Nanobody edits against an ABM domain-containing protein

The target is an ABM domain-containing protein from Actinomycetota, or possibly one domain of it: MAFVCSATWTAKPGEEDTVRDALSHLSPAARQEPGNLYYQAYQSPEEPAVFRIFEVYTDKDAFTAHVSSEHFDQWGTSQAIPVLAERAHKTYETLDF

The starting nanobody, numbered sequentially along its chain: QVQLVETGGGLVQPGGSLRLSCTASGFTYKNDYSNWVRQAPGKGLEWLSGINQDGSRIYYADSVKGRFTISRDNAKNTLYLQMNSLQPDDTAVYFCARADYEDLISMEYYWGQGTQVTVSS

Here is the predicted structure of the unmutated complex.
């Protein structure tokens, strides 16, 4: 069983590039985490302020390590999150058939 | 009610220095992640620097690295930005954006009204 996070980061008007830049640094760093299995950010072409992140981790502890990491502090907590109009996430567990 | 008050802005000549302060009140948690962000005339918000609660993690944007120093005084619930070697391109309204949080997933960010910094000869 793997732990899934589906996140939405909606940038404040005019801050799309700030969020995109943060994700360009955060994404490769997240993929180097021992407990990260997949990390993909993507952006709506119709609503450029809307970014989504599909994340898979070995377990919930690995996800907690991600949000507590130095790279999440630097690019997520410090750069991206302050300029978001909305921030949401939902978590799931994989169905391993 | 959460309030953030920035002070220390003003007019300065190129090459000069200013120290900005941001004092918080009304936070309900012991944890505070704090940032400085600026907005130049006609431009979007630019993140400058961030600092965690105990100051063990500090980050800077490349545009200010080496010239600006973020710090905090937790006893006074105050965030600082020391700005050295100021240039006309640093002219902006400077905001503190501070998170009051119990855990990183539930954190909420609050913004001050901003303080104007003008760098002009």
């Amino acid at each position: 069983m793997a732990f899934v996070c589906s996140a939405t980061w909606t940038a404040k008007p005019g801050e799309e590039d700030t969020v995109r830049d943060a994700l360009s640094h955060l994404s490769p760093a997240a993929r180097q985490e021992p407990g990260n299995l997949y990390y993909q950010a993507y952006q709506s072409p119709e609503e450029p302020a809307v970014f989504r992140i599909f994340e898979v981790y070995t377990d919930k502890d690995a996800f907690t390590a991600h949000v507590s990491s130095e790279h999440f502090d630097q690019w997520g907590t410090s750069q991206a999150i302050p300029v978001l109009a909305e921030r949401a996430h939902k978590t799931y567990e994989t169905l391993d058939f | 009610q959460v309030q953030l008050v920035e002070t220390g802005g003003g007019l300065v000549q190129p090459g000069g220095s200013l120290r900005l302060s941001c004092t918080a009140s009304g936070f309900t948690y012991k944890n505070d992640y704090s940032n400085w962000v600026r907005q130049a005339p006609g431009k979007g918000l630019e993140w400058l620097s961030g600092i965690n609660q105990d100051g063990s993690r500090i980050y800077y944007a490349d545009s200010v690295k080496g010239r600006f120093t973020i710090s905090r005084d937790n006893a006074k619930n105050t965030l600082y930005l020391q700005m050295n070697s100021l240039q006309p391109d640093d002219t902006a309204v400077y905001f503190c954006a501070r998170a009051d949080y119990e855990d990183l997933i539930s954190m909420e960010y609050y913004w001050g009204q901003g303080t104007q910094v003008t760098v002009s000869s």

Every structure and binding outcome here is a prediction from a computed model, not a measurement.

1. Does S to Y at position 106, in the binder's CDR3 loop, leave predicted binding better or worse than in the starting design? Result: Worse. A small polar side chain gives way to a large aromatic one. Neither version can be placed on the target with confidence, so contacts cannot explain the drop. The starting design remains the running best.

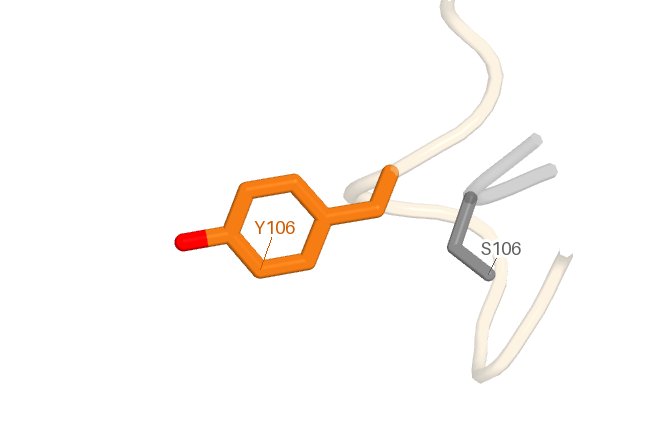
S to Y at position 106, with the old side chain gray and the new one orange; target residues, blue in close-ups, are too distant to appear here. Dashes in these pictures mark polar contacts in a single prediction; the text goes by what most predictions agree on, which may be fewer bonds.

2. Is the version with R to N at position 57, in CDR2, expected to be a better binder than the running best? Result: No, a poorer one. The edit trades a long, positively charged side chain for a short neutral amide. With no reliable pose before or after, the loss cannot be tied to any target residue, and the binder keeps R57.

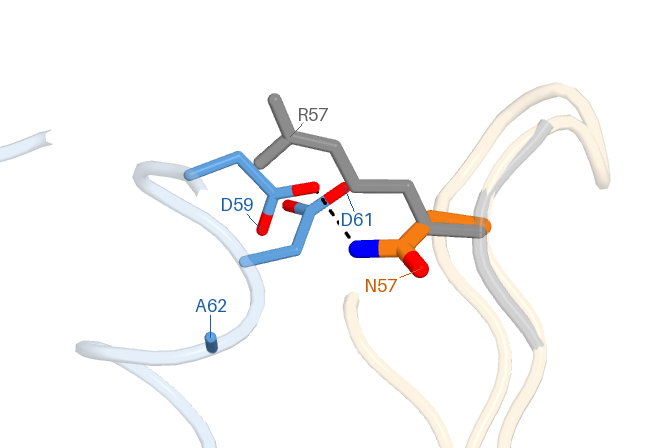
R to N at position 57, with the old binder laid onto the new pose near target D59, D61 and A62.

3. In which direction does L to F at position 104, in CDR3, push predicted binding? Result: Downward. The side chain stays hydrophobic but becomes larger and more rigid. The binder's placement is still uncertain, which leaves the cause open, and the edit is dropped.

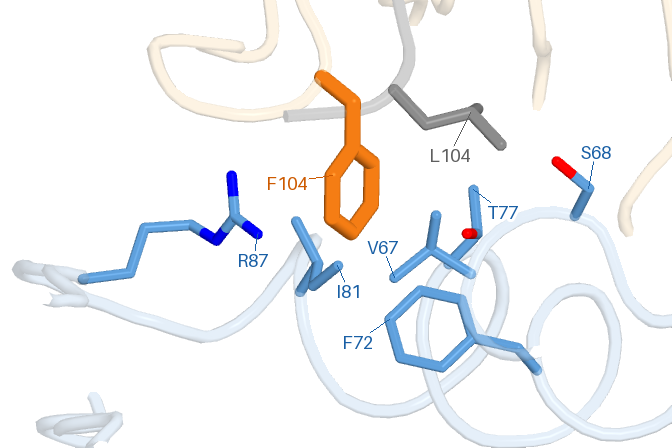
L to F at position 104, with target V67, S68, F72, T77, I81 and R87.

4. What is the verdict on Y to L at position 109, in CDR3: tighter, looser or the same modelled binding? Result: Looser. Leucine gives up both the aromatic ring and its hydroxyl, but neither model is dependable enough to show which matters. Y109 stays in the binder.

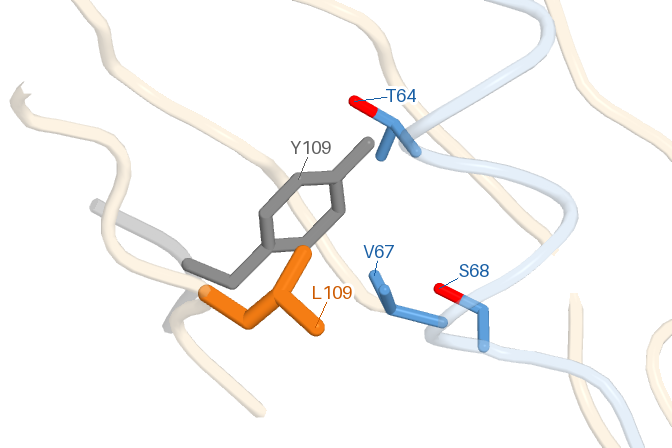
Y to L at position 109, with the old binder superimposed on the new pose beside target T64, V67 and S68.

5. Does R to G at position 57 make predicted binding better or worse than that of the running best? Result: Worse. Glycine removes the side chain altogether and allows the CDR2 backbone more freedom. There are again no trustworthy contacts to compare, and the edit is set aside.

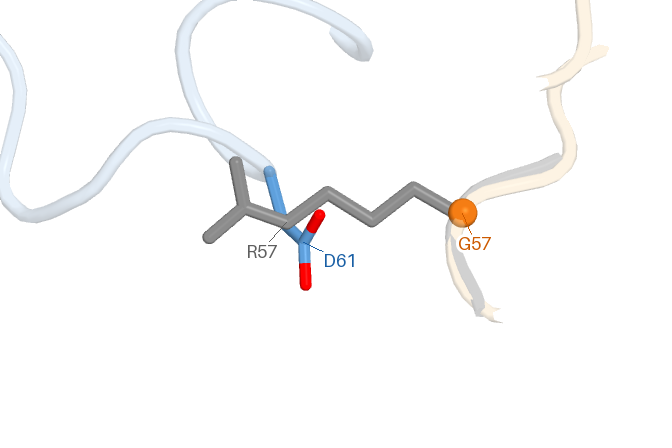
R to G at position 57, with the old binder laid onto the new pose near target D61.

6. Does R to T at position 57 give a better predicted binder than the running best? Result: No, a poorer one. Threonine is short, branched and neutral, and the pose remains unresolved. Like asparagine and glycine, it lacks arginine's reach and charge, which hints that one of these properties is useful here. The starting design is retained.

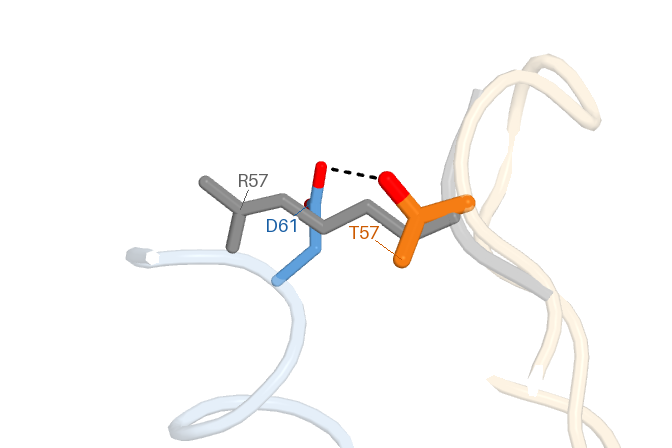
R to T at position 57, with the old binder superimposed on the new pose and target D61 drawn.

7. Which way does Y to F at position 59, in CDR2, move computed binding? Result: Sharply upward. Only a hydroxyl is removed, yet the binder now takes a well-defined pose, with its F59 lying against E70, D73 and Q74 on a helical part of the target. These residues have polar tips, but their carbon stems offer a surface for a ring. A plain phenyl ring may suit that surface because it has no hydroxyl to accommodate. This design becomes the running best.

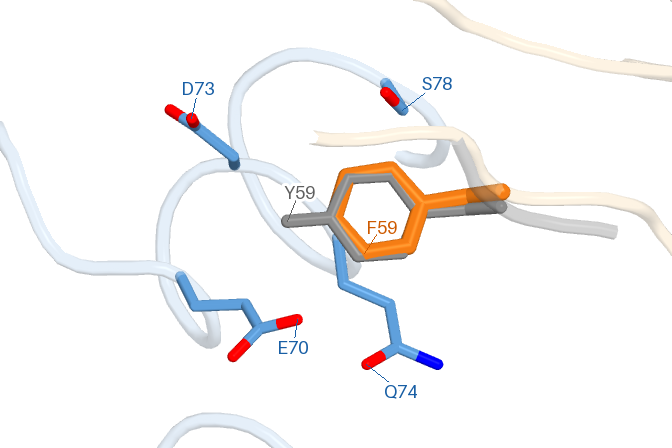
Y to F at position 59, with target E70, D73, Q74 and S78.

8. With F59 in place, is predicted binding tighter, looser or the same after S to Y at position 106? Result: Much looser. The binder's S106 only grazes the target's strand residues R87 and H89, and Y106 finds no lasting contact at all. Elsewhere, binder Y101 gains a hydrogen bond to target D73 and rests against T77. This suggests that CDR3 rearranges around the larger side chain, at a cost the new contacts do not repay. The edit is dropped.

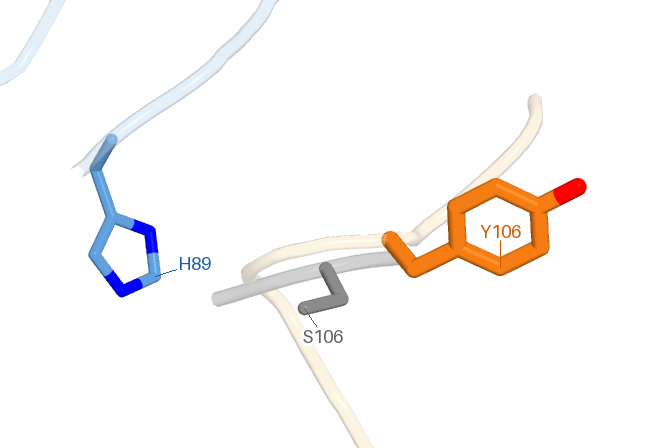
S to Y at position 106, with target H89.

9. Do L to V at position 104 and S to Y at position 106, made together, leave modelled binding better or worse than in the running best? Result: Better. The binder's L104 lies against target V67 and S68. The smaller V104 lets go of S68 but keeps V67 and the backbone hydrogen bond to target R87. Binder Y106 now settles against target H89, which serine only brushes. A shorter residue at 104 may give the loop room to seat the tyrosine, but valine is not tested alone, so the gain belongs to the pair. Both edits are carried forward.

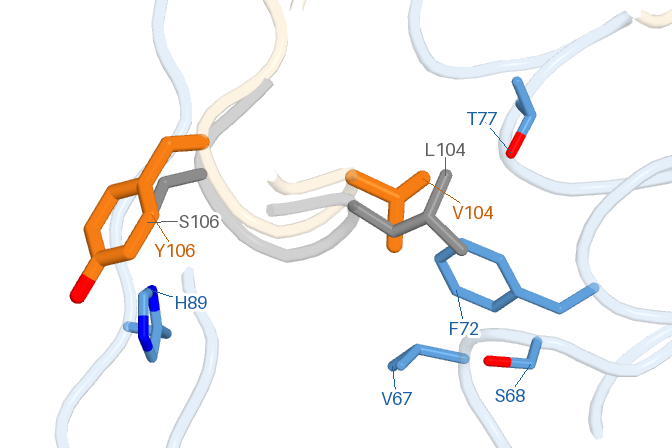
L to V at position 104 and S to Y at position 106, with target V67, S68, F72, T77 and H89.

10. Is the version with M to E at position 107 and Y to K at position 109 predicted to outdo the running best? Result: No, it is far poorer. Before these CDR3 edits, binder M107 touches target T77, while binder Y109 hydrogen bonds to the T77 backbone and covers I81 and P82. Afterward the binder has no dependable placement. Charged groups are costly to bury and probably suit this largely nonpolar patch badly, though the blame cannot be divided between the edits. Neither is kept.

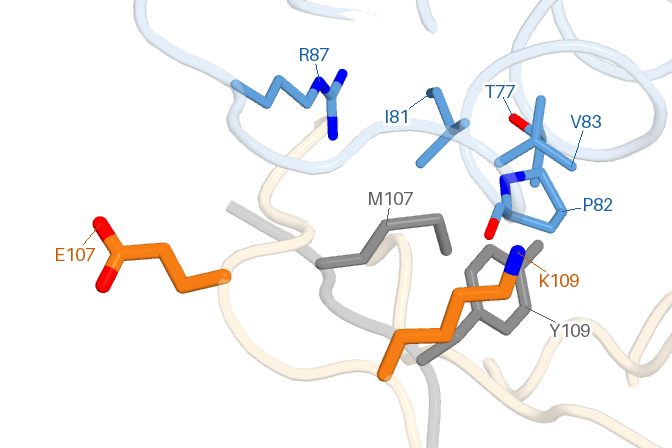
M to E at position 107 and Y to K at position 109, with the variant laid onto the earlier pose beside target T77, I81, P82, V83 and R87.

11. In which direction does M to L at position 107 push expected binding? Result: Upward. The binder's M107 leans on target T77, whereas L107 makes a backbone hydrogen bond to target R87. A leucine side chain cannot form that bond itself, so its effect is probably indirect. Still hydrophobic but less flexible than methionine, it may hold the CDR3 backbone in line with the target's strand. L107 joins the running best.

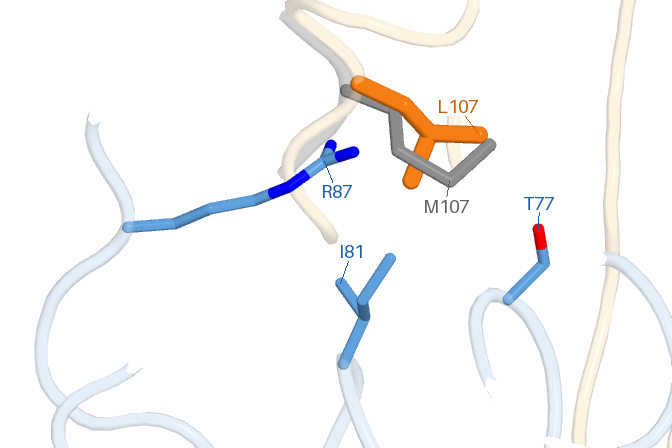
M to L at position 107, with target T77, I81 and R87.

12. What is the verdict on R to K at position 57 together with L to M at position 107: tighter, looser or the same predicted binding? Result: Much looser. Binder R57 hydrogen bonds to the backbone of target S68 and S69, lies along E70 and D73, and forms a salt bridge with D73. K57 retains only the salt bridge. Binder M107 exchanges the backbone bond to target R87 for contact with T77 and I81, and framework residue L45 picks up packing against target E15. Lost hydrogen bonds at either edited site could explain the decline. The running best is unchanged.

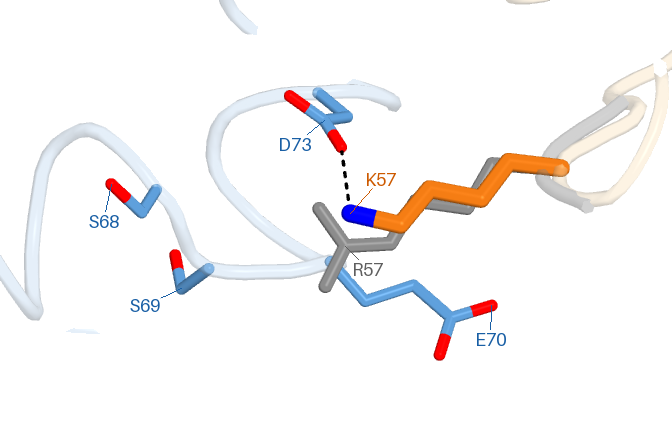
R to K at position 57, with target S68, S69, E70 and D73.

13. Does Y to I at position 33, in CDR1, leave computed binding better or worse than in the running best? Result: Far worse. The binder's Y33 sits against the target's helical residues D73, T77 and S78 and hydrogen bonds to S78. With I33, the model no longer finds a convincing pose. Isoleucine has neither a flat ring nor a hydroxyl, so it likely cannot match this partly polar surface. Y33 is kept.

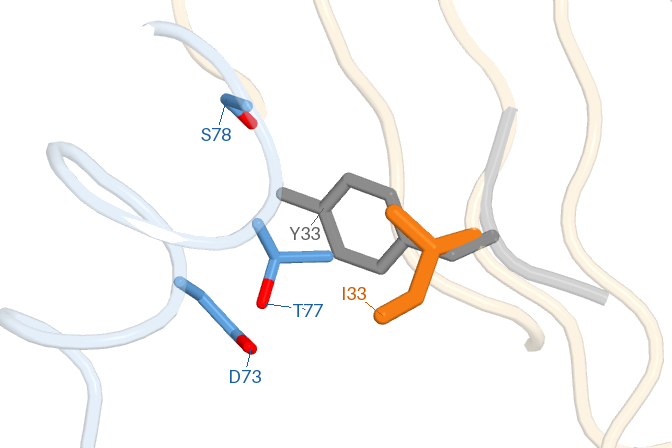
Y to I at position 33, with the variant laid onto the earlier pose beside target D73, T77 and S78.

14. Is the version with Y to L at position 33 a better predicted binder than the running best? Result: No, a much poorer one. Leucine branches farther from the backbone than isoleucine, yet the pose becomes just as uncertain. Hydrophobicity alone seems unable to replace tyrosine's contacts with target D73, T77 and S78. Neither replacement separates the value of the ring from that of the hydroxyl, and Y33 stays.

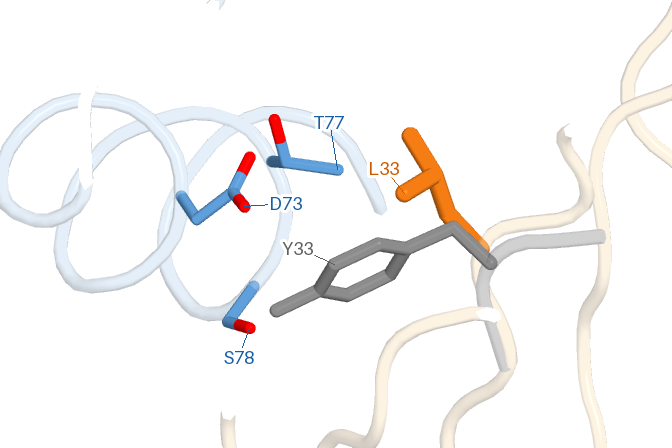
Y to L at position 33, with the variant superimposed on the earlier pose near target D73, T77 and S78.

15. Which way do F to Y at position 59 and Y to S at position 106, both returns to starting residues, move modelled binding? Result: Steeply downward. Binder Y59 still rests on target D73 and Q74, but it hydrogen bonds to the E70 backbone where F59 packs against that residue. Binder S106 loses the ring's contact with target H89 and only skims R87. Step 7 suggests that the restored hydroxyl at 59 contributes, although this step cannot separate the edits. A new hydrogen bond does not guarantee a better design, and both edits are discarded.

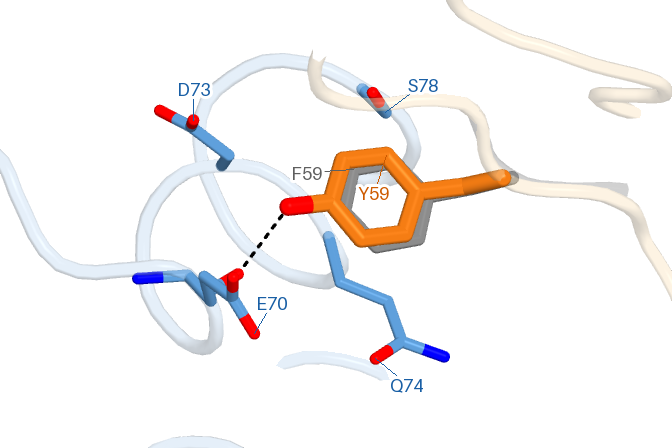
F to Y at position 59, with target E70, D73, Q74 and S78.

16. Is expected binding tighter, looser or the same with F to E at position 59? Result: Much looser. The ring that covers target E70, D73 and Q74 is gone, and the binder can no longer be placed reliably. Glutamate would bring a negative charge next to the acidic E70 and D73, so repulsion probably adds to the loss of packing. The running best keeps F59.

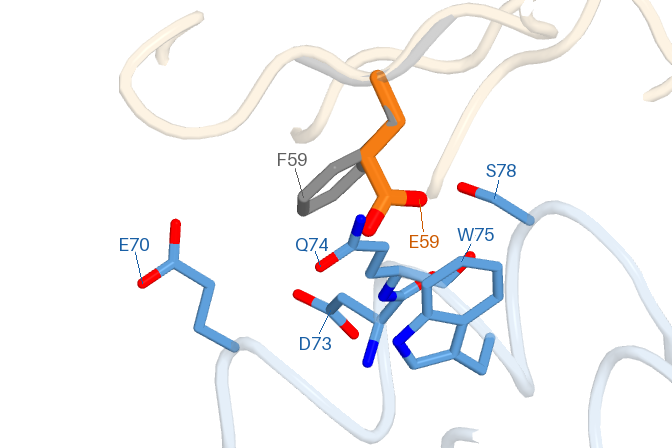
F to E at position 59, with the variant laid onto the earlier pose beside target E70, D73, Q74, W75 and S78.

17. Does F to I at position 59 make predicted binding better or worse than that of the running best? Result: Far worse. The binder adopts a different pose, in which its I59 leaves target E70, D73 and Q74 and makes only glancing contact with T10, E47 and V50. Taken with tyrosine and glutamate, this suggests that the site needs phenylalanine's flat shape as well as its nonpolar character. The edit is dropped.

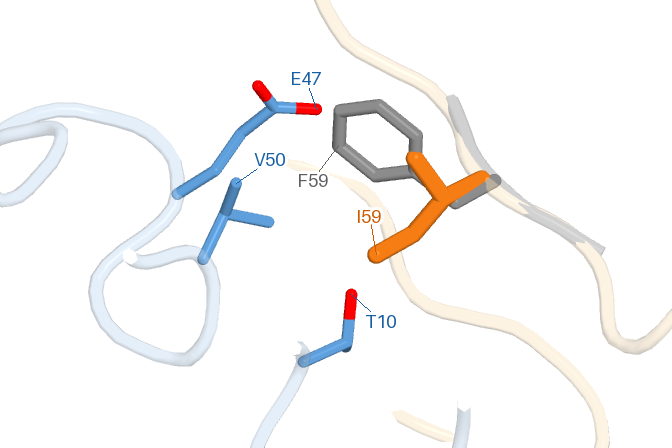
F to I at position 59, with the old binder laid onto the new pose near target T10, E47 and V50.

18. Do R to H at position 57 and I to Y at position 105 give a better predicted binder than the running best? Result: No, a far poorer one. In the running best, CDR3 residue I105 nestles against target F63 and H89 and makes a backbone hydrogen bond to R87, while binder R57 engages target S68, S69, E70 and D73. The variant has no settled pose. Histidine is shorter than arginine and mostly uncharged, and tyrosine may be too bulky at 105, so either edit could be responsible. Neither is carried forward.

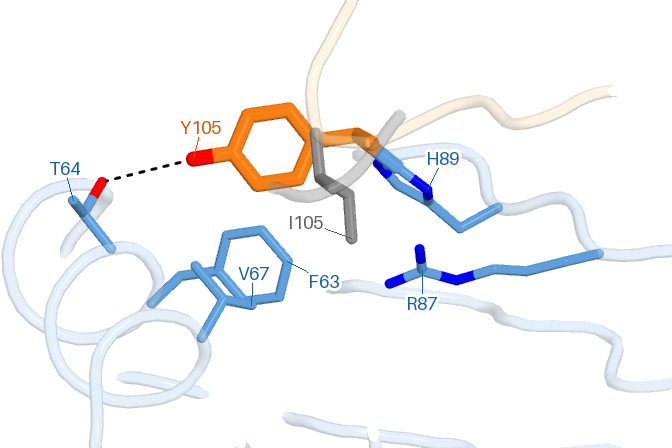
I to Y at position 105, with target F63, T64, V67, R87 and H89.

19. In which direction does R to K at position 57, made alone, push computed binding? Result: Strongly downward. Binder K57 preserves the salt bridge and packing with target D73, but loses the contact with E70 and the hydrogen bonds to the S68 and S69 backbone. Binder Y33 also slips off D73. Positive charge is apparently not enough, and arginine's flat guanidinium group probably matters because it can reach the backbone while pairing with the acid. This edit could by itself account for the decline in step 12. R57 stays.

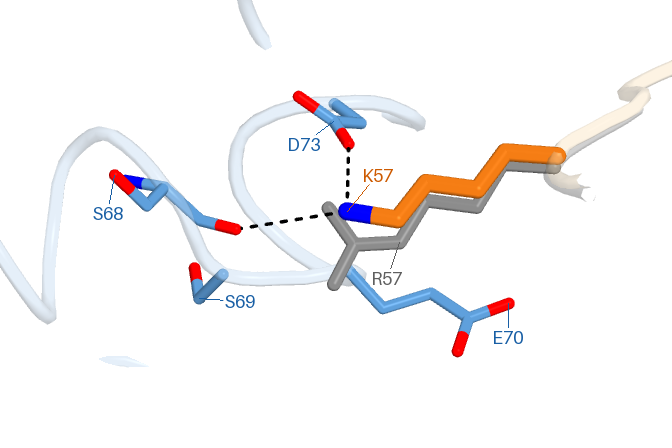
R to K at position 57, with target S68, S69, E70 and D73.

The best design overall comes from step 11 and is predicted to bind far better than the start, with a confidently modelled interface. It carries Y to F at position 59, L to V at position 104, S to Y at position 106 and M to L at position 107.

Its sequence is: QVQLVETGGGLVQPGGSLRLSCTASGFTYKNDYSNWVRQAPGKGLEWLSGINQDGSRIFYADSVKGRFTISRDNAKNTLYLQMNSLQPDDTAVYFCARADYEDVIYLEYYWGQGTQVTVSS

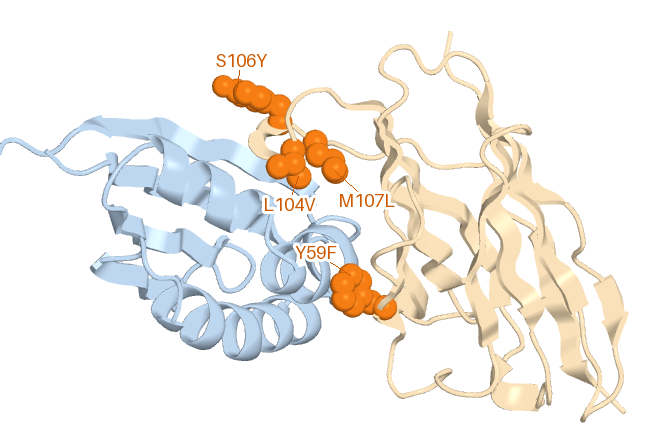
The whole final complex, with the target pale blue, the binder pale orange and the side chains that differ from the start shown as orange spheres.

Along the target's mostly helical stretch from S68 to S78, the predictions favor very particular binder side chains. They favor phenylalanine at 59, lying across target E70, D73 and Q74, and arginine at 57, pairing with D73 while bonding to the S68 and S69 backbone. At binder position 33 they favor tyrosine, which covers target D73, T77 and S78 and hydrogen bonds to S78.

In CDR3, the predictions favor aliphatic residues at V104, I105 and L107, all of which make backbone hydrogen bonds to target R87. Binder V104 also meets target V67, and I105 meets F63 and H89. Binder Y106 adds a ring against H89, but appears in an improved design only alongside V104. Binder Y109 bonds to the target's T77 backbone and covers I81 and P82. The framework completes the modelled interface, though no edit tests it: L45 meets target E15 and V83, W47 meets S78 and Q79, and W111 meets P82.

The predictions argue against replacing the binder's R57, even with lysine, against aliphatic substitutes for the rings at 33 and 59, and against a hydroxyl or a negative charge at 59. On the weaker evidence of paired edits, they also disfavor charges at 107 and 109, and tyrosine at 105 combined with histidine at 57.